# Substitutions in a minibinder against a *Paenibacillus larvae* PTS EIIA protein

The starting design is a 66-residue minibinder that rests its first and third helices against a PTS EIIA type-2 domain-containing protein from *Paenibacillus larvae*. All structures and binding outcomes here are computed predictions, with no experimental measurements behind them.

Target: MDLREFIDTDLINLELGTKTKEDTIDALASLMVEKGYVHEKEDYVHEVLEREKRGLTGIGQSIAIPHGKSASVTRTCIAIGRTANDLEWEAPDQRPVRIVLLFAVEEKHQNTTHLRLLAAIASALADEELCRGLLTATTKEKVISLFQDKQFEK

Starting design: NEEEEEYALDQIILKFIFKFREALRKGLDVTKEEIRRIIPAKGTFSPELRELLVEELYVYFDRRRQ

Predicted structure:
């Protein structure tokens, strides 16, 4: 699975001014709505925040991967945000978060596509050089390029 | 219950990220059997989806290690 199929430069914001988990998720979801990936923001954001109460989405290295499925998701996608502010976010290394990858998954593709997407992202984010690149990238194109060569089938 | 399955998947993915980071740092291999032990055999995935996940995670890890 090539993660770059799900990452759109229109869904990347490297200079978010948000200060909380909730505001950051809302800002990224607004990008998804503006670009037609999600058609009802409040329903989708509610699902993501409910999952945040039940799970740990901080993965260390100042990165979090909040996600949700919703009937409001028109097209599976990943929004990527970097904040100037340290976000309080539950993470195993207890470090604040500055990079947020918000995943939106169509309900009808739940079992196989969702699983393969999360497997691909787990492998990518195990690479600490990639994680450092997310913190330092200066362009949206550089961010997308960090995910090159992540396909299962070659 | 789909909510419980999604929660379990989140925990599995987190365990893989940290397992793979440690292995990459130390130059160690991670076997398919080790990956299987992280994924519960029942109540989360069909056996077919479980093996698909094991194979895909192994291939991704092996490519990065090399």
């Amino acid at each position: 699975m090539d993660l770059r199929e799900f990452i759109d430069t229109d869904l990347i914001n490297l200079e978010l001014g948000t200060k909380t988990k909730e505001d950051t998720i809302d800002a990224l979801a607004s990008l998804m709505v503006e670009k037609g990936y999600v058609h009802e923001k409040e329903d989708y954001v509610h699902e993501v925040l409910e999952r945040e109460k039940r799970g740990l989405t901080g993965i260390g290295q100042s990165i979090a991967i909040p996600h949700g499925k919703s009937a409001s998701v028109t097209r599976t996608c990943i929004a990527i945000g970097r904040t100037a502010n340290d976000l309080e976010w539950e993470a195993p290394d207890q470090r604040p978060v500055r990079i947020v990858l918000l995943f939106a998954v169509e309900e009808k593709h739940q079992n196989t596509t969702h699983l393969r997407l999360l497997a691909a992202i787990a492998s990518a984010l195990a690479d600490e050089e990639l994680c450092r690149g997310l913190l330092t990238a200066t362009t949206k194109e550089k961010v997308i390029s960090l995910f090159q060569d992540k396909q299962f089938e070659k | 219950n789909e909510e419980e399955e999604e929660y379990a998947l989140d925990q599995i993915i987190l365990k893989f990220i940290f397992k793979f980071r440690e292995a990459l740092r130390k130059g160690l291999d991670v076997t398919k059997e080790e990956i299987r032990r992280i994924i519960p055999a029942k109540g989360t995935f069909s056996p077919e989806l479980r093996e698909l996940l094991v194979e895909e995670l192994y291939v991704y890890f092996d490519r990065r290690r090399q």

Binder helix 1 runs from target Arg51 and His67 across the loop bearing Leu56 and Ile59. Helix 3 follows the target's helical surface from Thr112 to Ser123. Each mutant is compared with the baseline, the best design so far, and all substitutions are in the binder.

## p.Ile17Phe/p.Arg21Ile/p.Tyr60Phe/p.Arg63Trp

Binder Ile17 packs against target Ile59 and Ala122, and Arg63 against Gln151. Arg21 hydrogen-bonds to the target backbone at Ile59 and Leu125, as Tyr60 does at Met1. The mutant is predicted to diminish binding sharply and has no reliable placement. Added bulk or lost hydrogen bonds could be responsible.

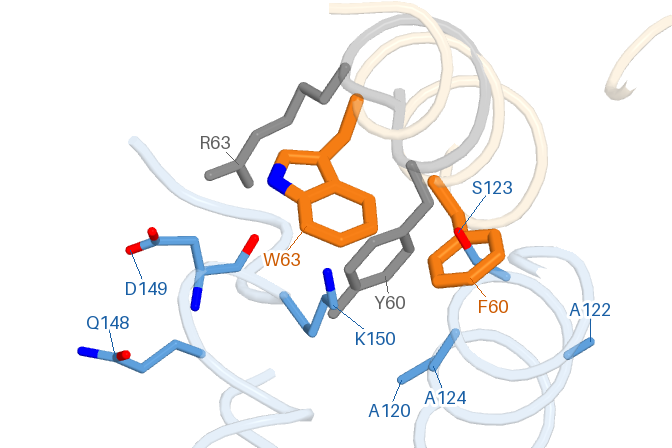
p.Tyr60Phe/p.Arg63Trp overlaid on the baseline pose near target Ser123 and Asp149, with old side chains gray, new ones orange and target residues blue. In every panel, a dashed line is a polar contact in that particular model; the discussion ignores those that don't recur across predictions.

## p.Tyr60Phe/p.Arg64Lys

Binder Tyr60 also packs against target Ala120 and Ser123, while Arg64 forms a salt bridge with Asp127. Predicted binding falls steeply, and the docking becomes uncertain. Lysine keeps the charge but may not match arginine's reach, though its effect cannot be separated from that of Phe60.

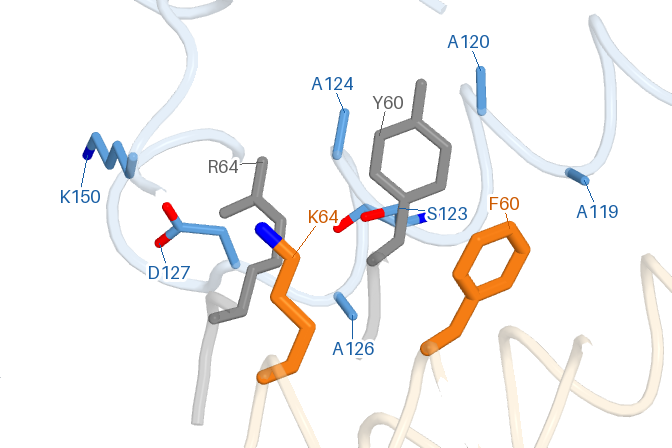
p.Tyr60Phe/p.Arg64Lys near target Ser123 and Asp127.

## p.Glu3His/p.Glu6Asp/p.Glu56Tyr/p.Arg63Asn

Binder Glu3, Glu6 and Glu56 pair with target Arg54, Arg51 and Arg116, respectively, and Arg63 touches Gln151. These substitutions are predicted to diminish binding greatly, leaving no dependable pose. Removing or shortening the acids plausibly weakens the match to the target's arginines.

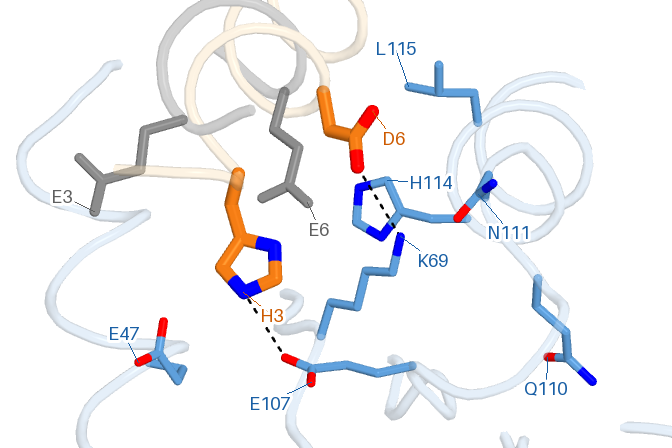
p.Glu6Asp/p.Glu3His near target Glu47, Lys69 and His114.

## p.Glu6Ala/p.Phe18Tyr/p.Leu53Arg/p.Leu57Met

Binder Glu6 pairs with target Arg51, Phe18 lies against Ile59 and Pro92, Leu53 against Leu115, and Leu57 against Ala119. A large loss of binding is predicted, with no settled pose. Likely contributors are the missing acid and a charge introduced on a hydrophobic surface.

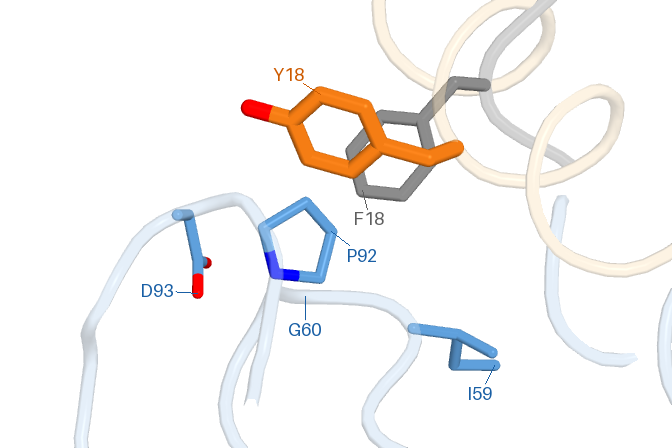
p.Phe18Tyr near target Ile59 and Pro92.

## p.Ile13Leu/p.Arg63Ser

Binder Ile13 packs against target Leu118 and Ala122, and Arg63 against Gln151. The pair is predicted to diminish binding. Both replacements keep those partners, and binder Tyr7 gains a hydrogen bond to the backbone of target Arg54, so the contacts do not explain the decline.

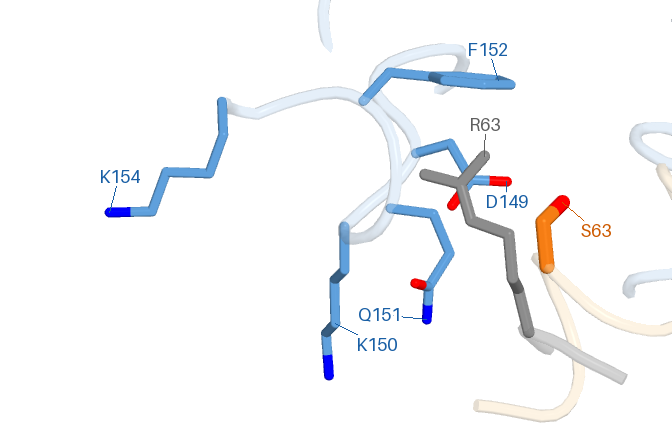
p.Arg63Ser near target Asp149 and Gln151.

## p.Glu56Asn/p.Arg63Leu

Binder Glu56 forms a salt bridge with target Arg116, and Arg63 leans on Gln151. Modelled binding drops sharply, and no convincing complex emerges. Asparagine cannot supply the lost charge, and leucine may suit the target's polar tail poorly.

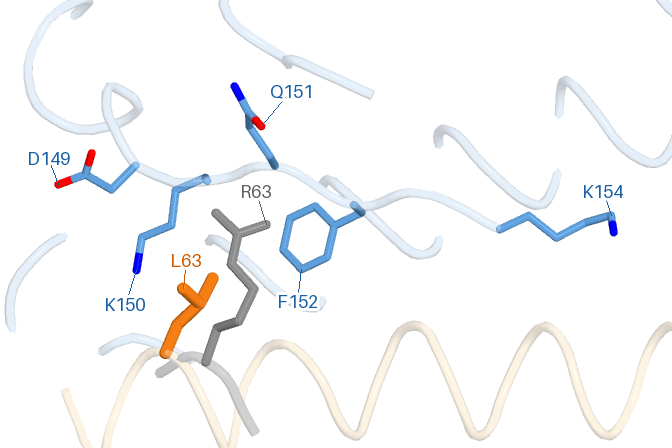
p.Arg63Leu near target Asp149, Lys150 and Gln151.

## p.Tyr60Phe/p.Arg63Asn

Binder Tyr60 contacts target Met1, Ala120 and Ser123, while Arg63 contacts Gln151. This combination is predicted to diminish binding severely, and its placement is unresolved. A large ring without a polar tip may fit badly here, but Phe60 never appears alone.

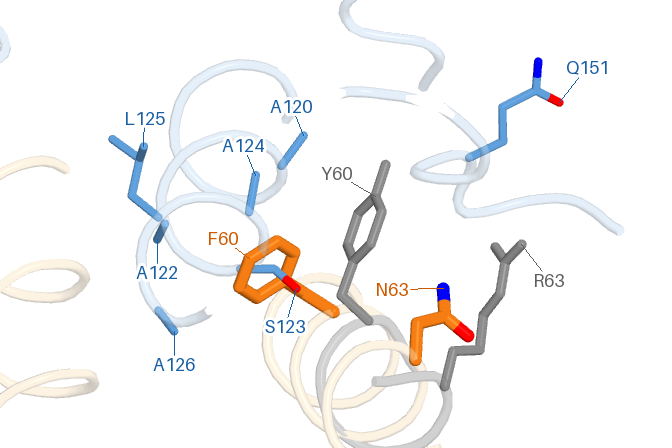
p.Tyr60Phe/p.Arg63Asn overlaid on the baseline pose near target Ser123 and Gln151.

## p.Leu14Ala/p.Leu49Ala/p.Phe61Leu/p.Arg63Asn

Binder Leu14 packs against target Leu56, Ile59 and Pro92, and Leu49 against Leu115. Phe61 grazes Ser123 of the target, and Arg63 touches Gln151. The prediction is much weaker binding, without a trustworthy pose. The alanines probably leave gaps in the hydrophobic packing of both helices.

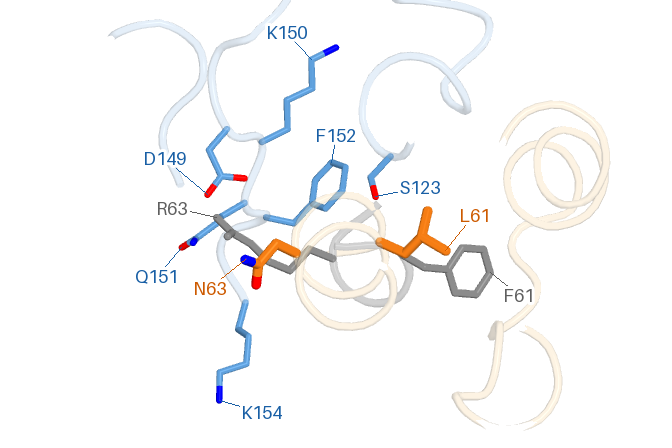
p.Arg63Asn/p.Phe61Leu near target Ser123 and Gln151.

## p.Glu6Gln/p.Glu56Arg

Binder Glu6 and Glu56 form salt bridges with target Arg51 and Arg116. Replacing them is predicted to diminish binding. Gln6 hydrogen-bonds to target Arg51 and His114, and Arg56 still packs against Arg116, but both salt bridges disappear. This suggests that charge matters beyond simple contact. The starting design remains the baseline.

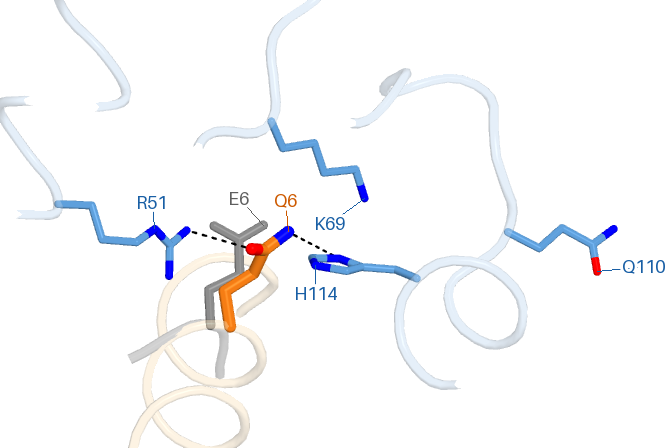
p.Glu6Gln near target Arg51 and His114.

## p.Leu53Phe/p.Tyr60Ser

Binder Leu53 packs against target Leu115, while Tyr60 covers Ala120 and Ser123 and hydrogen-bonds to the Met1 backbone. The mutant is predicted to boost binding greatly and becomes the baseline.

Phe53 spans target Leu115 and Ala119, whereas Ser60 only skims the surface. Binder Ile17 and Leu24 gain packing against target Leu125 and Ala126, although some contacts elsewhere are lost. Fuller hydrophobic coverage and less bulk at position 60 may improve the seating, but neither effect is isolated. Tyrosine's hydrogen bond appears dispensable in this combination.

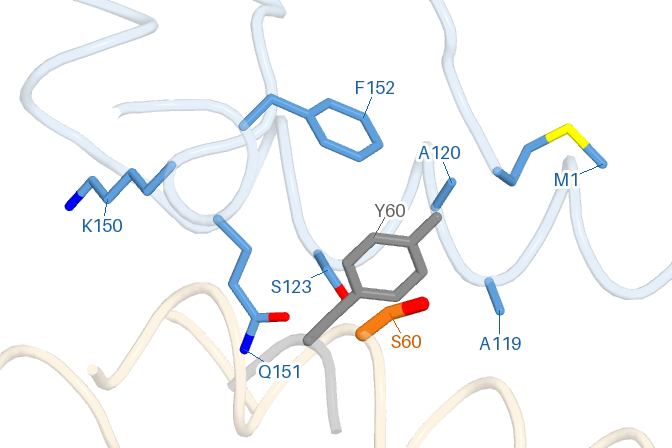
p.Tyr60Ser near target Met1, Ala120 and Ser123.

## p.Phe20Ile/p.Arg25Lys/p.Phe53Asn/p.Leu57Tyr

In the new baseline, binder Phe20 brushes target Ala122, Ser123 and Ala126, and Arg25 pairs with Glu128. Phe53 covers target Leu115 and Ala119, and Leu57 also meets Ala119. Predicted binding is greatly diminished, with no credible pose. Asparagine probably sacrifices hydrophobic packing, while tyrosine may crowd the same patch.

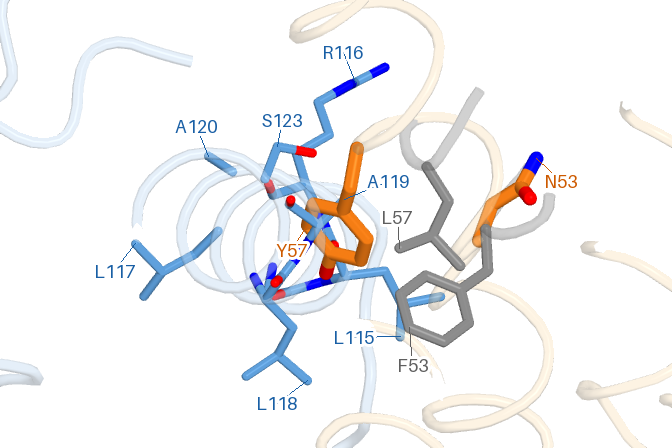
p.Leu57Tyr/p.Phe53Asn overlaid on the baseline pose near target Leu115 and Ala119.

## p.Glu3Lys/p.Leu14Ile

Binder Glu3 has only slight contact with target Arg54, and Leu14 now packs against Leu56 and Ile65. Binding is predicted to stay about the same, and the baseline is retained. Lys3 pairs with target Glu47, binder Glu4 picks up target Arg54, and Ile14 meets target Thr57. These gains may offset packing lost elsewhere.

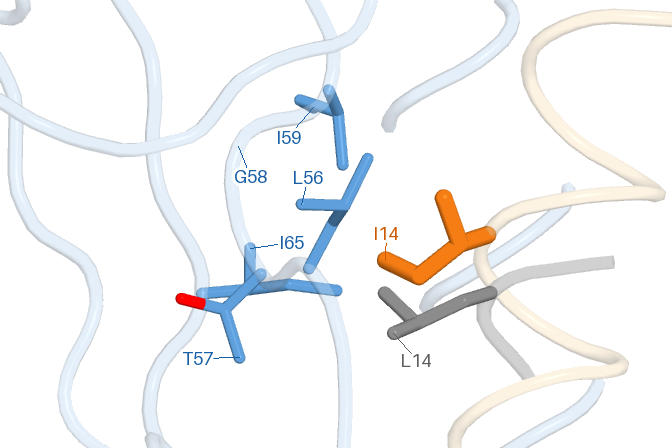
p.Leu14Ile near target Leu56, Thr57 and Ile65.

## p.Ile13Val/p.Phe20Gly/p.Arg25Gln/p.Leu57Ile

Binder Ile13 packs against target Leu118, Phe20 brushes Ala122, Ser123 and Ala126, Arg25 pairs with Glu128, and Leu57 meets Ala119. Together, the substitutions are predicted to diminish binding sharply. Val13 and Ile57 keep their partners, Gly20 just reaches target Ala126, and Gln25 makes no lasting contact. The lost salt bridge may contribute, as may glycine's tendency to destabilize helices.

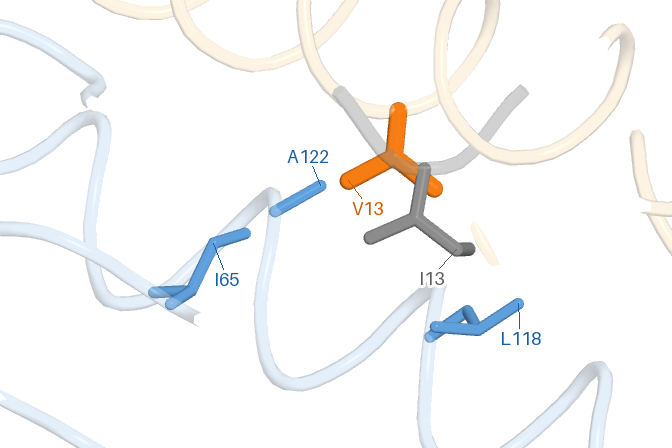
p.Ile13Val near target Ile65, Leu118 and Ala122.

## p.Phe18Tyr/p.Arg21Tyr

Binder Phe18 packs against target Ile59 and Pro92, while Arg21 hydrogen-bonds to the Ile59 and Leu125 backbone. A steep decline in binding is predicted, and the pose is undetermined. A rigid tyrosine is unlikely to reproduce arginine's backbone contacts, and Tyr18 may add crowding.

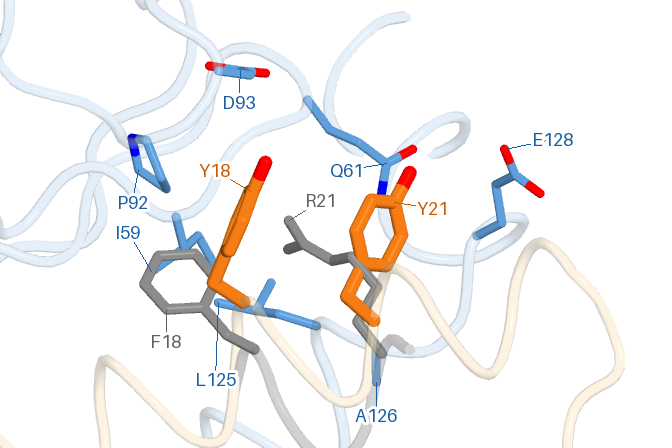
p.Arg21Tyr/p.Phe18Tyr near target Ile59, Pro92 and Leu125.

## p.Leu14Phe/p.Arg25Phe/p.Glu56Thr/p.Ser60Ala

Binder Leu14 contacts target Leu56 and Ile65, Arg25 pairs with Glu128, Glu56 pairs with Arg116, and Ser60 skims Ala119, Ala120 and Ser123. This mutant is predicted to diminish binding.

The binder shifts, with Phe14 against target Thr57, Ile59, His67 and Leu118, and Phe25 against Gln61 and Ala126 through Glu128. Thr56 still touches target Arg116, and Ala60 forms a backbone hydrogen bond with Ser123. The broader packing apparently fails to compensate for the displacement and the salt bridges lost at positions 25 and 56.

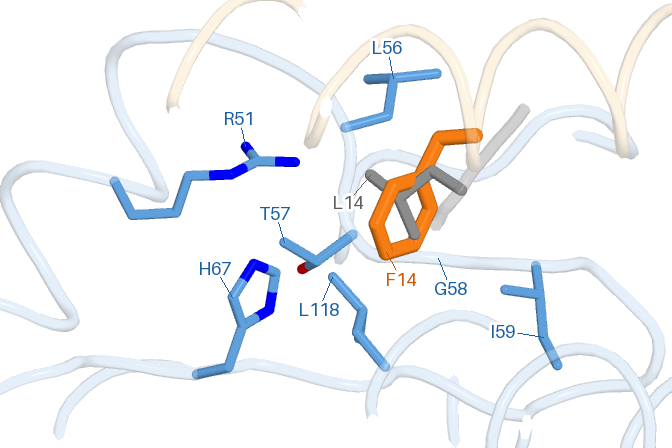
p.Leu14Phe near target Thr57, Ile59, His67 and Leu118.

## p.Leu9Gln/p.Leu52Arg

Binder Leu9 packs against target Leu118, and Leu52 against Thr112 and Leu115. Weaker binding is predicted for the pair. Gln9 and Arg52 make only glancing contacts, and binder Phe53 loses target Ala119. Polar side chains seem to cover this hydrophobic surface less effectively.

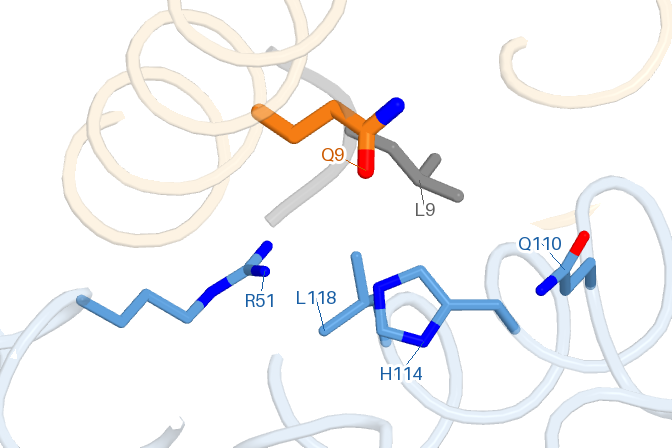
p.Leu9Gln near target Arg51, His114 and Leu118.

## p.Gln11Met/p.Ile13Val/p.Leu14Ile/p.Phe18His

Binder Gln11 grazes target Gly55, Ile13 packs against Leu118, Leu14 against Leu56 and Ile65, and Phe18 against Ile59 and Pro92. These substitutions are predicted to boost binding and are carried forward.

Met11 and Val13 touch the target only lightly, Ile14 packs against target Leu56 and Ile59, and His18 hydrogen-bonds to the Ile59 backbone. Binder Asp10 gains a hydrogen bond to the target's Leu56 backbone, and Glu6 trades a salt bridge with target Lys69 for one with Arg54. Better pairing with the loop backbone is a plausible cause. Val13 and Ile14 also occur in mutants that bring no gain, so no single substitution earns the credit.

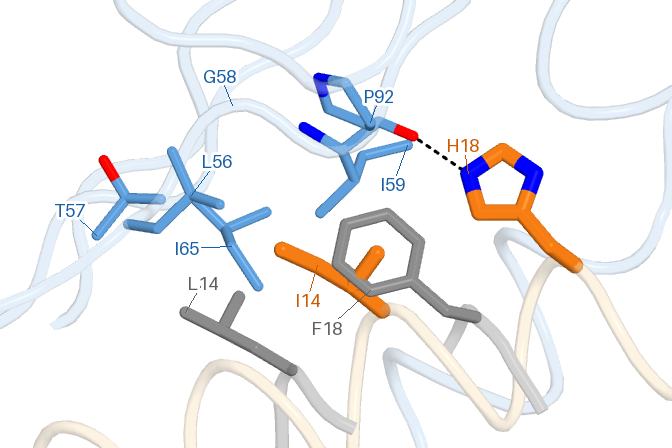
p.Leu14Ile/p.Phe18His near target Leu56, Ile59 and Pro92.

## Final design and target preferences

The best design carries p.Gln11Met/p.Ile13Val/p.Leu14Ile/p.Phe18His/p.Leu53Phe/p.Tyr60Ser. It is predicted to bind far better than the starting design, with a confidently modelled interface.

Final design: NEEEEEYALDMIVIKFIHKFREALRKGLDVTKEEIRRIIPAKGTFSPELRELFVEELYVSFDRRRQ

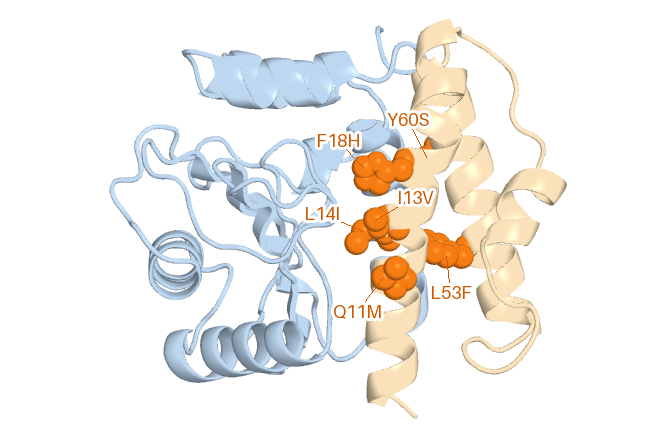
The final complex, with the target pale blue, the binder pale orange and side chains that differ from the start shown as orange spheres.

The predictions favor a hydrophobic center. Binder Leu9, Leu49, Phe53 and Leu57 cover the target patch formed by Leu115, Leu118 and Ala119, with Leu52 alongside on target Thr112. Binder Ile14 and Ile17 extend the packing to target Leu56, Ile59, Ala122 and Leu125. A small residue at binder position 60 works well in combination with Phe53.

Around that center, the models favor matched charges and hydrogen bonds. Acids at binder positions 6, 10 and 56 face target Arg51, Arg54 and Arg116, while binder Arg63 and Arg64 meet target Asp149 and Asp127. Binder Asp10 and His18 engage the target's loop backbone, and Arg21 hydrogen-bonds to target Gln61.

Because every mutant combines substitutions, the cautions for individual positions are inferences. The predictions disfavor polar or much smaller residues in the hydrophobic center, glycine at binder position 20, tyrosine at 18, phenylalanine at 60, and replacement of binder Glu6, Arg21, Arg25, Glu56 or Arg63.